Q: The target is a DUF2262 domain-containing protein from Neisseriaceae, possibly just one domain of it.

Target sequence: MTTLHILAQRHIPQITHLPDDTEETLEAECTLWAADSTLLIDSDTTPSIAALQAVSAQLAWLDQHQNAILQLIAENSRLAAPHHPQIAYTAFWLEDNASFCDFAVSAENWGEQLAECSLEDNGELSFSQISQN

Starting minibinder: SVLDRLRAFLELRKQLYKVAREITDEDEIARRLVELGEIDKGFPEALQRRFVVAAESLMAKNPTFARAYERVT

Structure prediction before any mutation:
């Protein structure tokens, strides 16, 4: 169990499962859009509490803004309207007191395709690309 | 899978941080950066941008790393 794991479990209440391992990169499970989702946290150094609180705020934002995220994807891709959309993963890149979030949306009718998006430290939502799982 | 690819990329970034943390010789840093850069080229461009973000953050904190990075890019 690393310092990152201990601090993440304490300050990111959305974590539903955190494996007991010694990896420097944290991989955990949470609930987003009423479904299981994988979250990953990357940090060069011991993260500040403020950065971990930013992760928690970003998770809450993603959970509360499904429609805005799906609209962004529809505006920037040729994907059909999703059936049972889910956030397949979130990745958080910690820097000083901030967190940068990349995430991917999946849907039952999108096959192996994922819509990759970002939530920047200034709160802006952006579309990146369609990828294959 | 996309998650497996992301995990492999996160491991690559961890190696980049270790280079800056553990190696003080500029020439050795440069050699390691060439090796890591070749691995980075195998990832999608979106992830390669995150490699650059990490490298630039390390350049700001470590002048020897910055000199080595500039030599290989």

A: All structures and binding effects described here come from computational prediction, not from laboratory measurement.

Q: Round one mutates the binder's leucine 3 to valine and arginine 21 to glutamine. What happens?

A: Predicted binding is greatly reduced, so the start remains the running best. Both sit in the first helix, where Leu3 rests on target Tyr89 and Arg21 forms a salt bridge with target Asp44. Valine is shorter and glutamine uncharged, but the variant has no reliable pose, and neither mutation can be blamed alone.

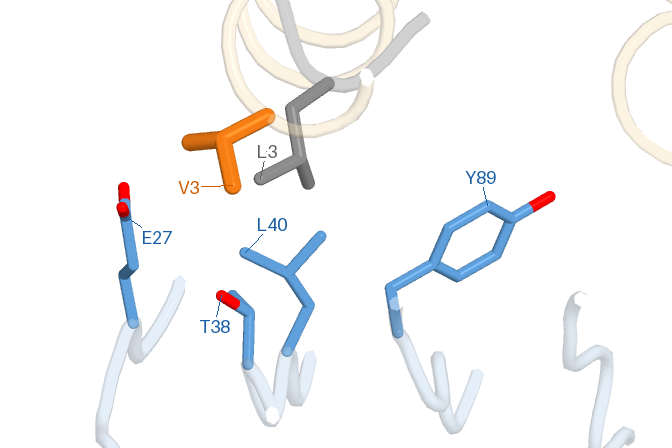
Leucine 3 to valine near target Leu40 and Tyr89, with the old side chain gray, the new one orange and target residues blue. Here and below, any dashes link polar atoms that lie close in one sampled model; the text goes by what most predictions agree on, which may be fewer bonds.

Q: What about proline 44 to alanine?

A: The modelled interaction gets much weaker, and the mutation is dropped. This binder loop residue only grazes target Gln129, so contacts hardly explain why no dependable pose remains. Proline's rigidity may hold the loop in shape.

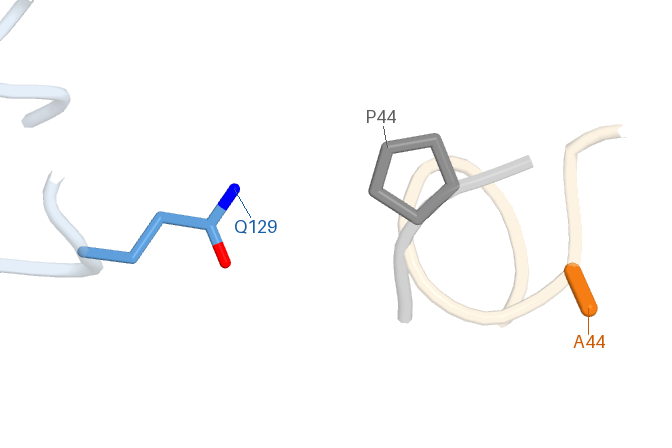
Proline 44 to alanine beside target Gln129, with the variant laid onto the earlier pose.

Q: And phenylalanine 9 to tyrosine with lysine 14 to alanine?

A: Predicted binding is essentially unchanged, and neither is kept. In the first helix, Tyr9 lies against target Trp93 as phenylalanine does, while Ala14 gives up only a faint touch on target Glu23 and Glu24. Binder Tyr17 gains a hydrogen bond to target Asp42, perhaps offsetting lost links to target Asp44 and Glu95.

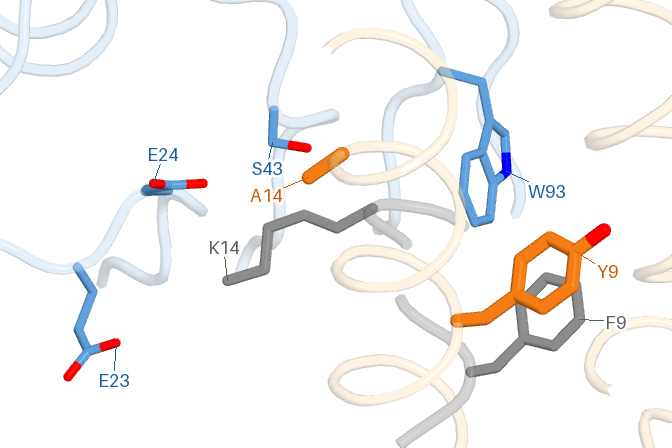
Phenylalanine 9 to tyrosine and lysine 14 to alanine, with target Trp93, Glu23 and Glu24.

Q: How does leucine 6 to tyrosine fare?

A: It is a poorer predicted binder and is set aside. Leu6, in the first helix, nestles against target Leu40, Tyr89 and Ala91. Tyrosine keeps these and adds hydrogen bonds to target Trp93 and Asp102, but binder Val2 leaves target Tyr89. The larger ring may disturb the fit despite its extra contacts.

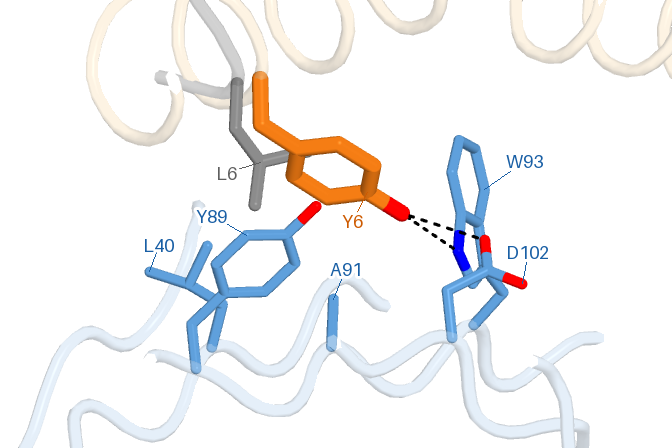
Leucine 6 to tyrosine among target Leu40, Tyr89, Ala91, Trp93 and Asp102.

Q: What does arginine 7 to asparagine do?

A: This variant is expected to be a much weaker binder, so Arg7 stays. It reaches from the first helix to form a salt bridge with target Glu27. Asparagine lacks both the length and the charge for that, which may be why it yields no trustworthy pose.

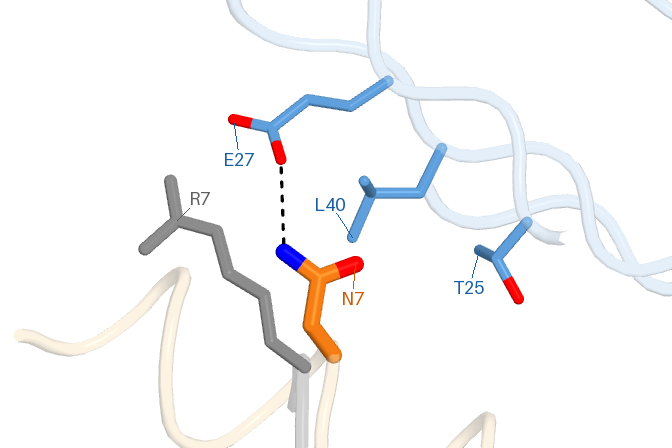
Arginine 7 to asparagine near target Thr25, Glu27 and Leu40.

Q: And arginine 50 to phenylalanine?

A: Predicted binding falls sharply, and the start is retained. From the third helix, Arg50 leans on target Trp93 and pairs with the charge of target Asp102. The variant has no convincing placement, plausibly because phenylalanine offers that carboxylate no polar partner.

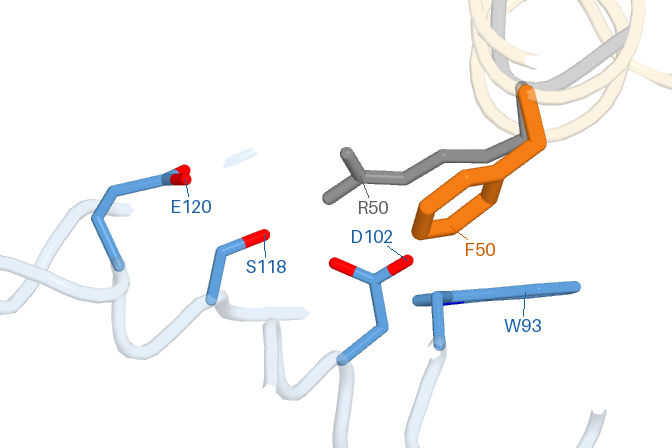
Arginine 50 to phenylalanine by target Trp93 and Asp102, with the variant laid onto the earlier pose.

Q: What about arginine 49 to lysine with arginine 50 to histidine?

A: Predicted binding is improved, and this becomes the running best. Arg49 has no lasting target contact, whereas Lys49 brushes target Asp102 and Ser118. His50 trades the salt bridge for hydrogen bonds to target Trp93 and Asp102, and rests on Trp93 and Phe100. Binder Lys61 also gains a salt bridge to target Asp44. This round cannot divide the credit.

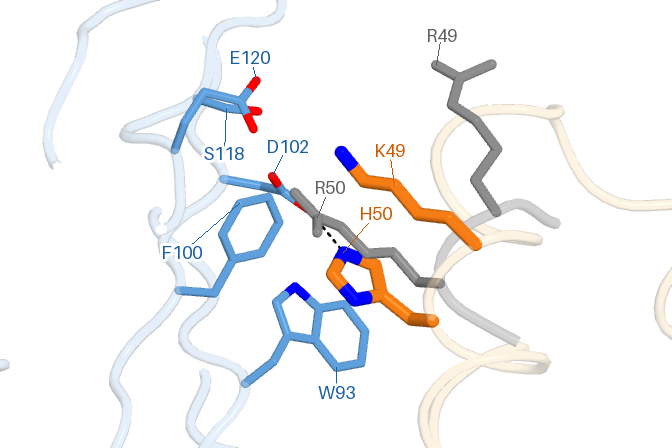
Arginine 49 to lysine and arginine 50 to histidine, with target Trp93, Phe100, Asp102 and Ser118.

Q: On that design, what do serine 1 to leucine and arginine 5 to glutamine do?

A: The modelled interaction gets weaker, and both are discarded. Either residue at the binder's tip just skims target Asn133, and Gln5 loses arginine's slight touch on target Gln132. Binder Val2 loses its backbone hydrogen bond to target Asn133, and binder Arg21 its bridge to target Asp44. Those losses may matter, but either mutation could be responsible.

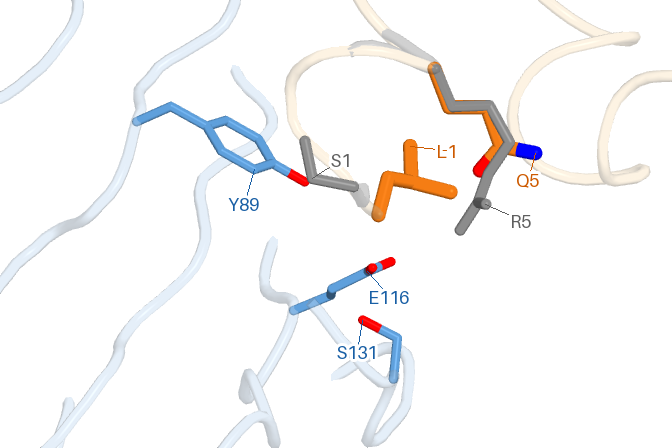
Serine 1 to leucine and arginine 5 to glutamine near target Tyr89, Glu116 and Ser131, with the old binder laid onto the new pose.

Q: And leucine 47 to valine?

A: Predicted binding is reduced, so leucine stays. Leu47, in the third helix, touches target Trp93, while valine makes no consistent target contact. The shorter side chain probably leaves that ring less well covered.

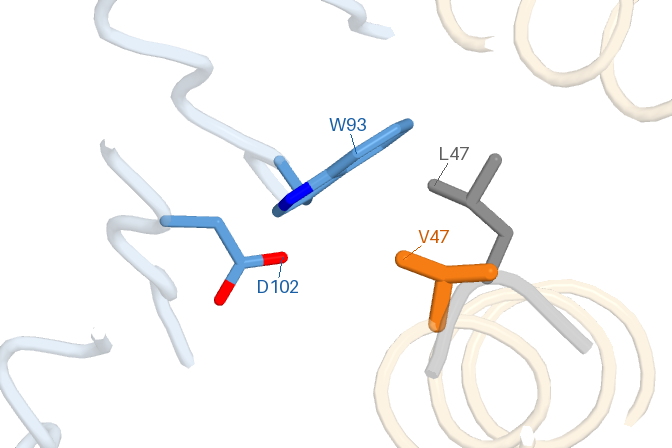
Leucine 47 to valine near target Trp93 and Asp102.

Q: How about arginine 21 to tyrosine with lysine 61 to tyrosine?

A: The result is a far poorer predicted binder, and neither carries forward. Arg21 forms salt bridges with target Glu24 and Asp44, and Lys61, in the third helix, with Asp44. Tyr21 hardly reaches Asp44, and Tyr61 has no stable contact. Removing positive charge from this acidic patch is the likely cause, though each mutation's share is unknown.

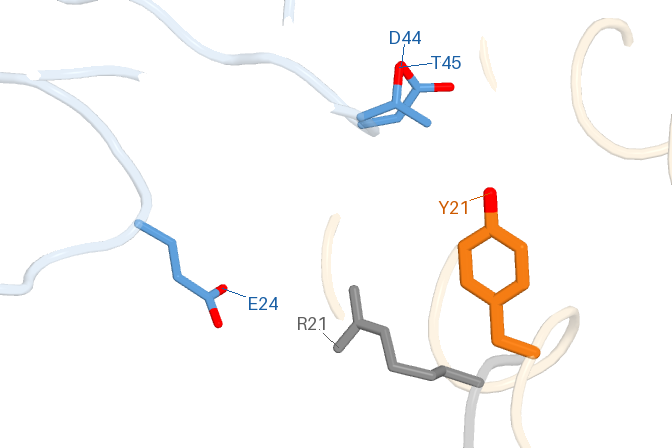
Arginine 21 to tyrosine near target Glu24, Asp44 and Thr45.

Q: What happens with phenylalanine 9 to isoleucine?

A: The modelled interaction becomes far weaker, and Phe9 remains. Its contact with target Trp93 gives way to an uncertain pose. Since tyrosine is tolerated in round three, a flat ring seems to suit this spot better than a branched aliphatic group.

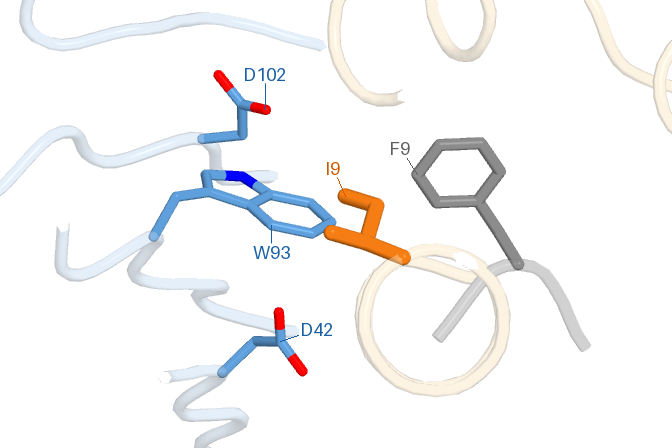
Phenylalanine 9 to isoleucine by target Trp93, with the variant laid onto the earlier pose.

Q: And lysine 14 to phenylalanine?

A: It is expected to be a weaker binder and is not kept. In the running best, Lys14 bridges to target Glu23 and lies against Glu24. Phenylalanine keeps only the Glu24 contact, and binder Arg21 loses target Asp44. Alanine is tolerated in round three, so a bulky hydrophobe among acids may matter more than the missing charge.

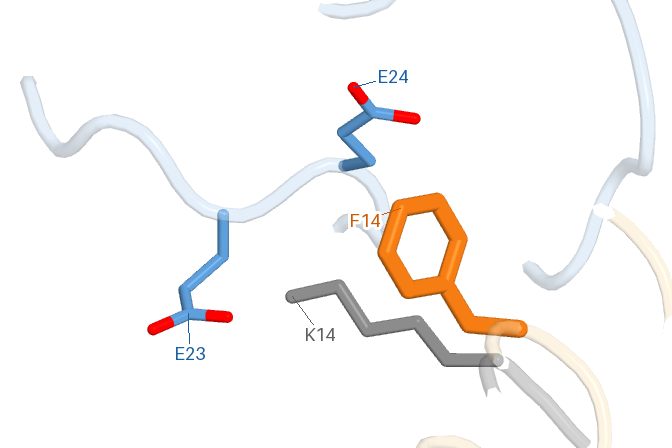
Lysine 14 to phenylalanine beside target Glu23 and Glu24.

Q: What about phenylalanine 9 to tryptophan?

A: Predicted binding is greatly reduced, so the running best stands. Phenylalanine sits against target Trp93, but tryptophan gives no reliable pose. Being aromatic appears insufficient, and the space may fit only a single ring.

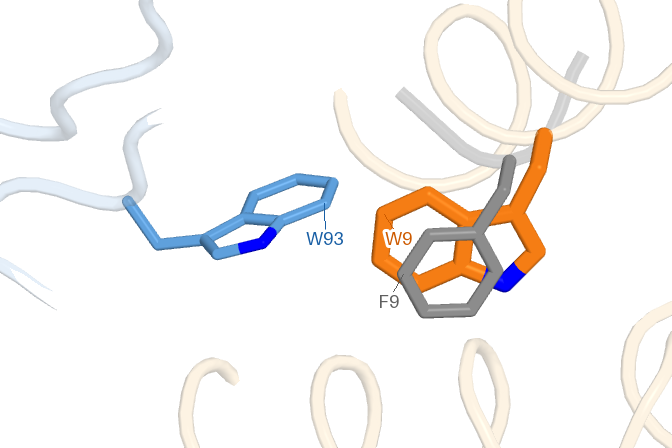
Phenylalanine 9 to tryptophan beside target Trp93.

Q: How does arginine 7 to alanine fare?

A: It is a much poorer predicted binder and is dropped. The salt bridge to target Glu27 disappears, and alanine makes no regular contact in its place. Alanine favors helices, so together with the asparagine result, this points to the lost charge and reach.

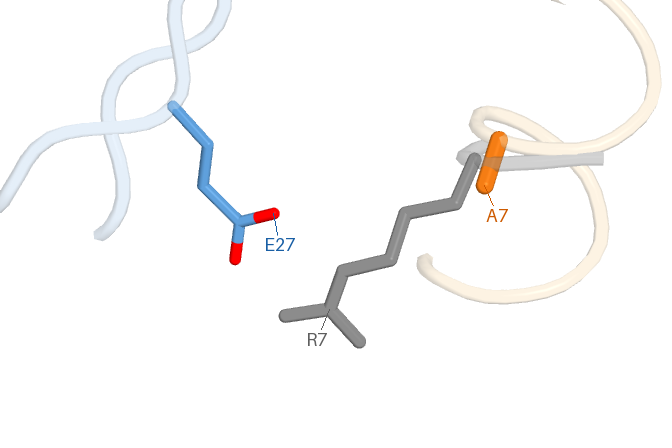
Arginine 7 to alanine near target Glu27.

Q: And histidine 50 to arginine?

A: Predicted binding is about the same, so His50 stays. Arginine keeps contact with target Trp93 and Phe100, and replaces histidine's hydrogen bonds with salt bridges to target Asp102 and Glu120. Meanwhile, binder Leu6 and Leu10 leave target Leu40. This variant differs from the start only by Lys49, suggesting that lysine supplies round seven's gain, though its light contacts do not show how.

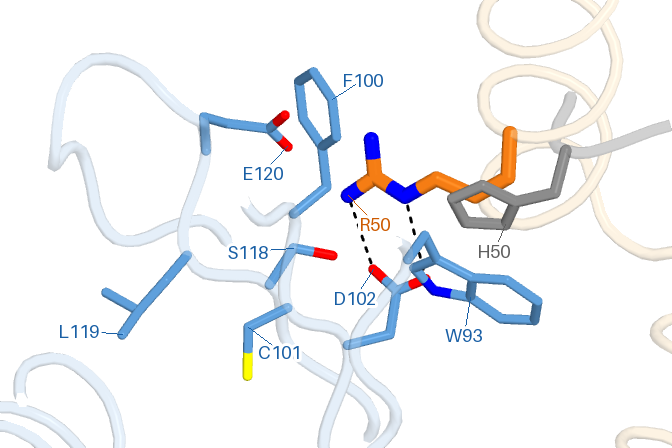
Histidine 50 to arginine among target Trp93, Phe100, Asp102 and Glu120.

Q: What does leucine 3 to phenylalanine do?

A: The modelled interaction gets weaker, and leucine is retained. Leu3 here touches target Thr38. Phenylalanine reaches both Thr38 and Tyr89, while binder Leu10 loses target Leu40. The ring might nudge the helix out of position, but the contacts give no clear explanation.

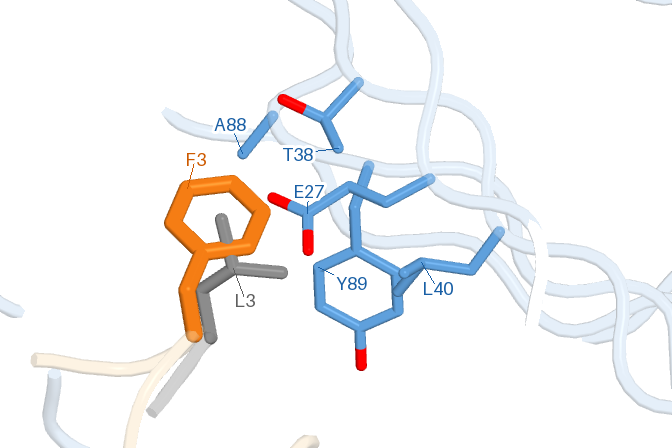
Leucine 3 to phenylalanine near target Thr38, Leu40 and Tyr89.

Q: And lysine 14 to arginine?

A: Predicted binding is practically unchanged, so Lys14 stays. Arginine still touches target Glu24, moves its salt bridge from target Glu23 to Asp42, and hydrogen bonds to target Thr25 and the Ser43 backbone. Binder Glu11, however, ends up near target Glu23, and their repulsion may cancel any benefit.

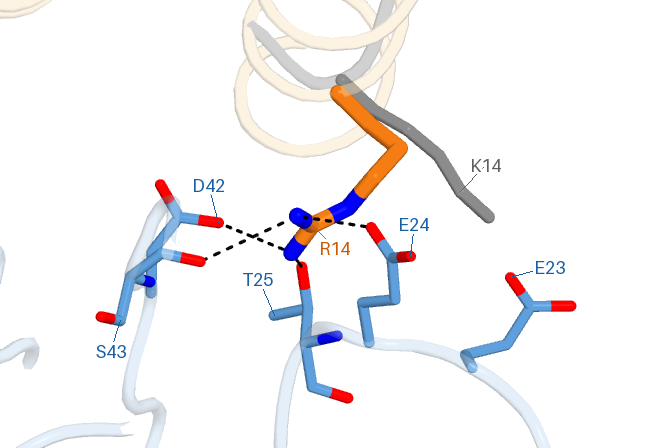
Lysine 14 to arginine with target Glu23, Glu24, Thr25, Asp42 and Ser43.

Q: What about leucine 10 to alanine?

A: It is expected to be a much stronger binder and becomes the running best. Leu10, midway along the first helix, contacts target Thr25, Leu40, Asp42 and Trp93. Alanine keeps all but Leu40. Binder Arg5 gains a salt bridge to target Glu116, binder Leu6 shifts from target Leu40 to Ala91, and binder Arg7 settles against target Glu27, although binder Lys61 loses target Asp44. A smaller side chain probably lets the helix seat better.

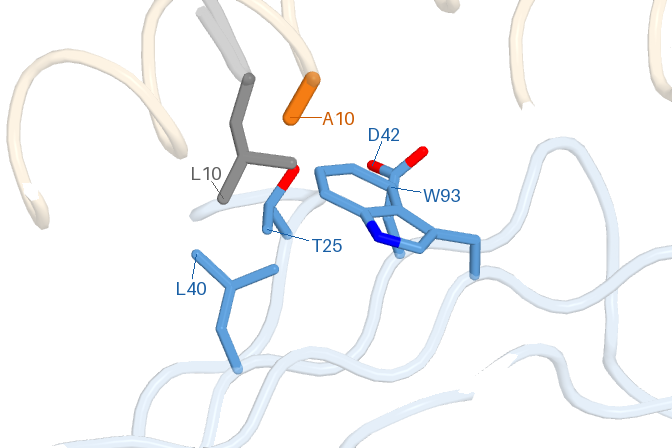
Leucine 10 to alanine among target Thr25, Leu40, Asp42 and Trp93.

Q: With Ala10 in place, what does histidine 50 to arginine do?

A: Predicted binding is improved, and the mutation is kept. Both residues rest on target Trp93 and Phe100. Histidine hydrogen bonds to target Asp102, whereas arginine forms salt bridges with Asp102 and Glu120 and a hydrogen bond to the target's Cys101 backbone. Binder Lys49 gives up target Glu120, while binder Leu6 gains target Trp93. The same mutation is neutral alongside Leu10, so its value seems to depend on how the first helix sits.

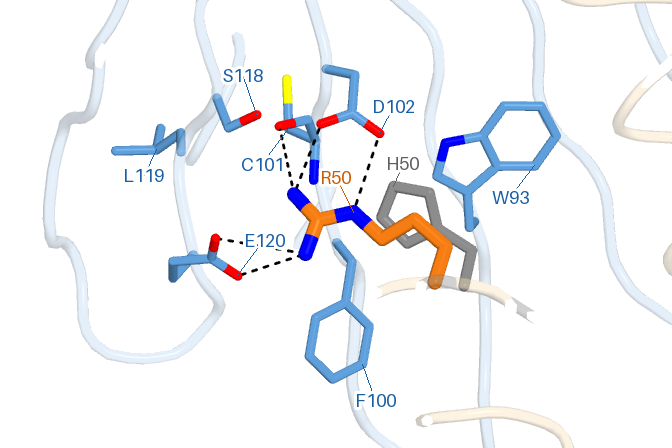
Histidine 50 to arginine with target Trp93, Phe100, Cys101, Asp102 and Glu120.

Q: Which design is best overall?

A: That one, a far better predicted binder than the start, with a confidently modelled interface. Its only net mutations are leucine 10 to alanine and arginine 49 to lysine.

Final sequence: SVLDRLRAFAELRKQLYKVAREITDEDEIARRLVELGEIDKGFPEALQKRFVVAAESLMAKNPTFARAYERVT

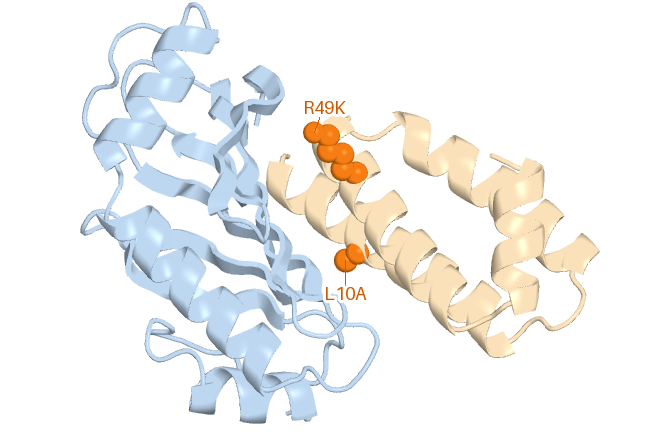
The final complex, with the target pale blue, the binder pale orange and side chains that differ from the start as orange spheres.

Q: What does this target want from a binder?

A: The predictions favor a closely fitted cover for target Trp93, made by binder Leu6, Phe9, Ala10, Arg13, Leu47 and Arg50. Position 10 does better small, position 9 with a single aromatic ring, and positions 6 and 47 with leucine. Binder Val2 and Leu3 extend the hydrophobic contact to target Tyr89.

Around that center, they favor positive side chains facing the target's acids: Arg7 for Glu27, Arg13 for Asp42 and Glu95, Arg21 for Asp44, and Arg50 for Asp102 and Glu120. The evidence is most direct for Arg7, since Arg13 is never varied and Arg21 changes only alongside other mutations. They also favor binder Lys49 and the loop's Pro44.

The predictions argue against removing Arg7's charge, putting phenylalanine at binder positions 14 or 50, and fitting larger rings at 3, 6 or 9. On this surface, fit appears to count for more than added contacts.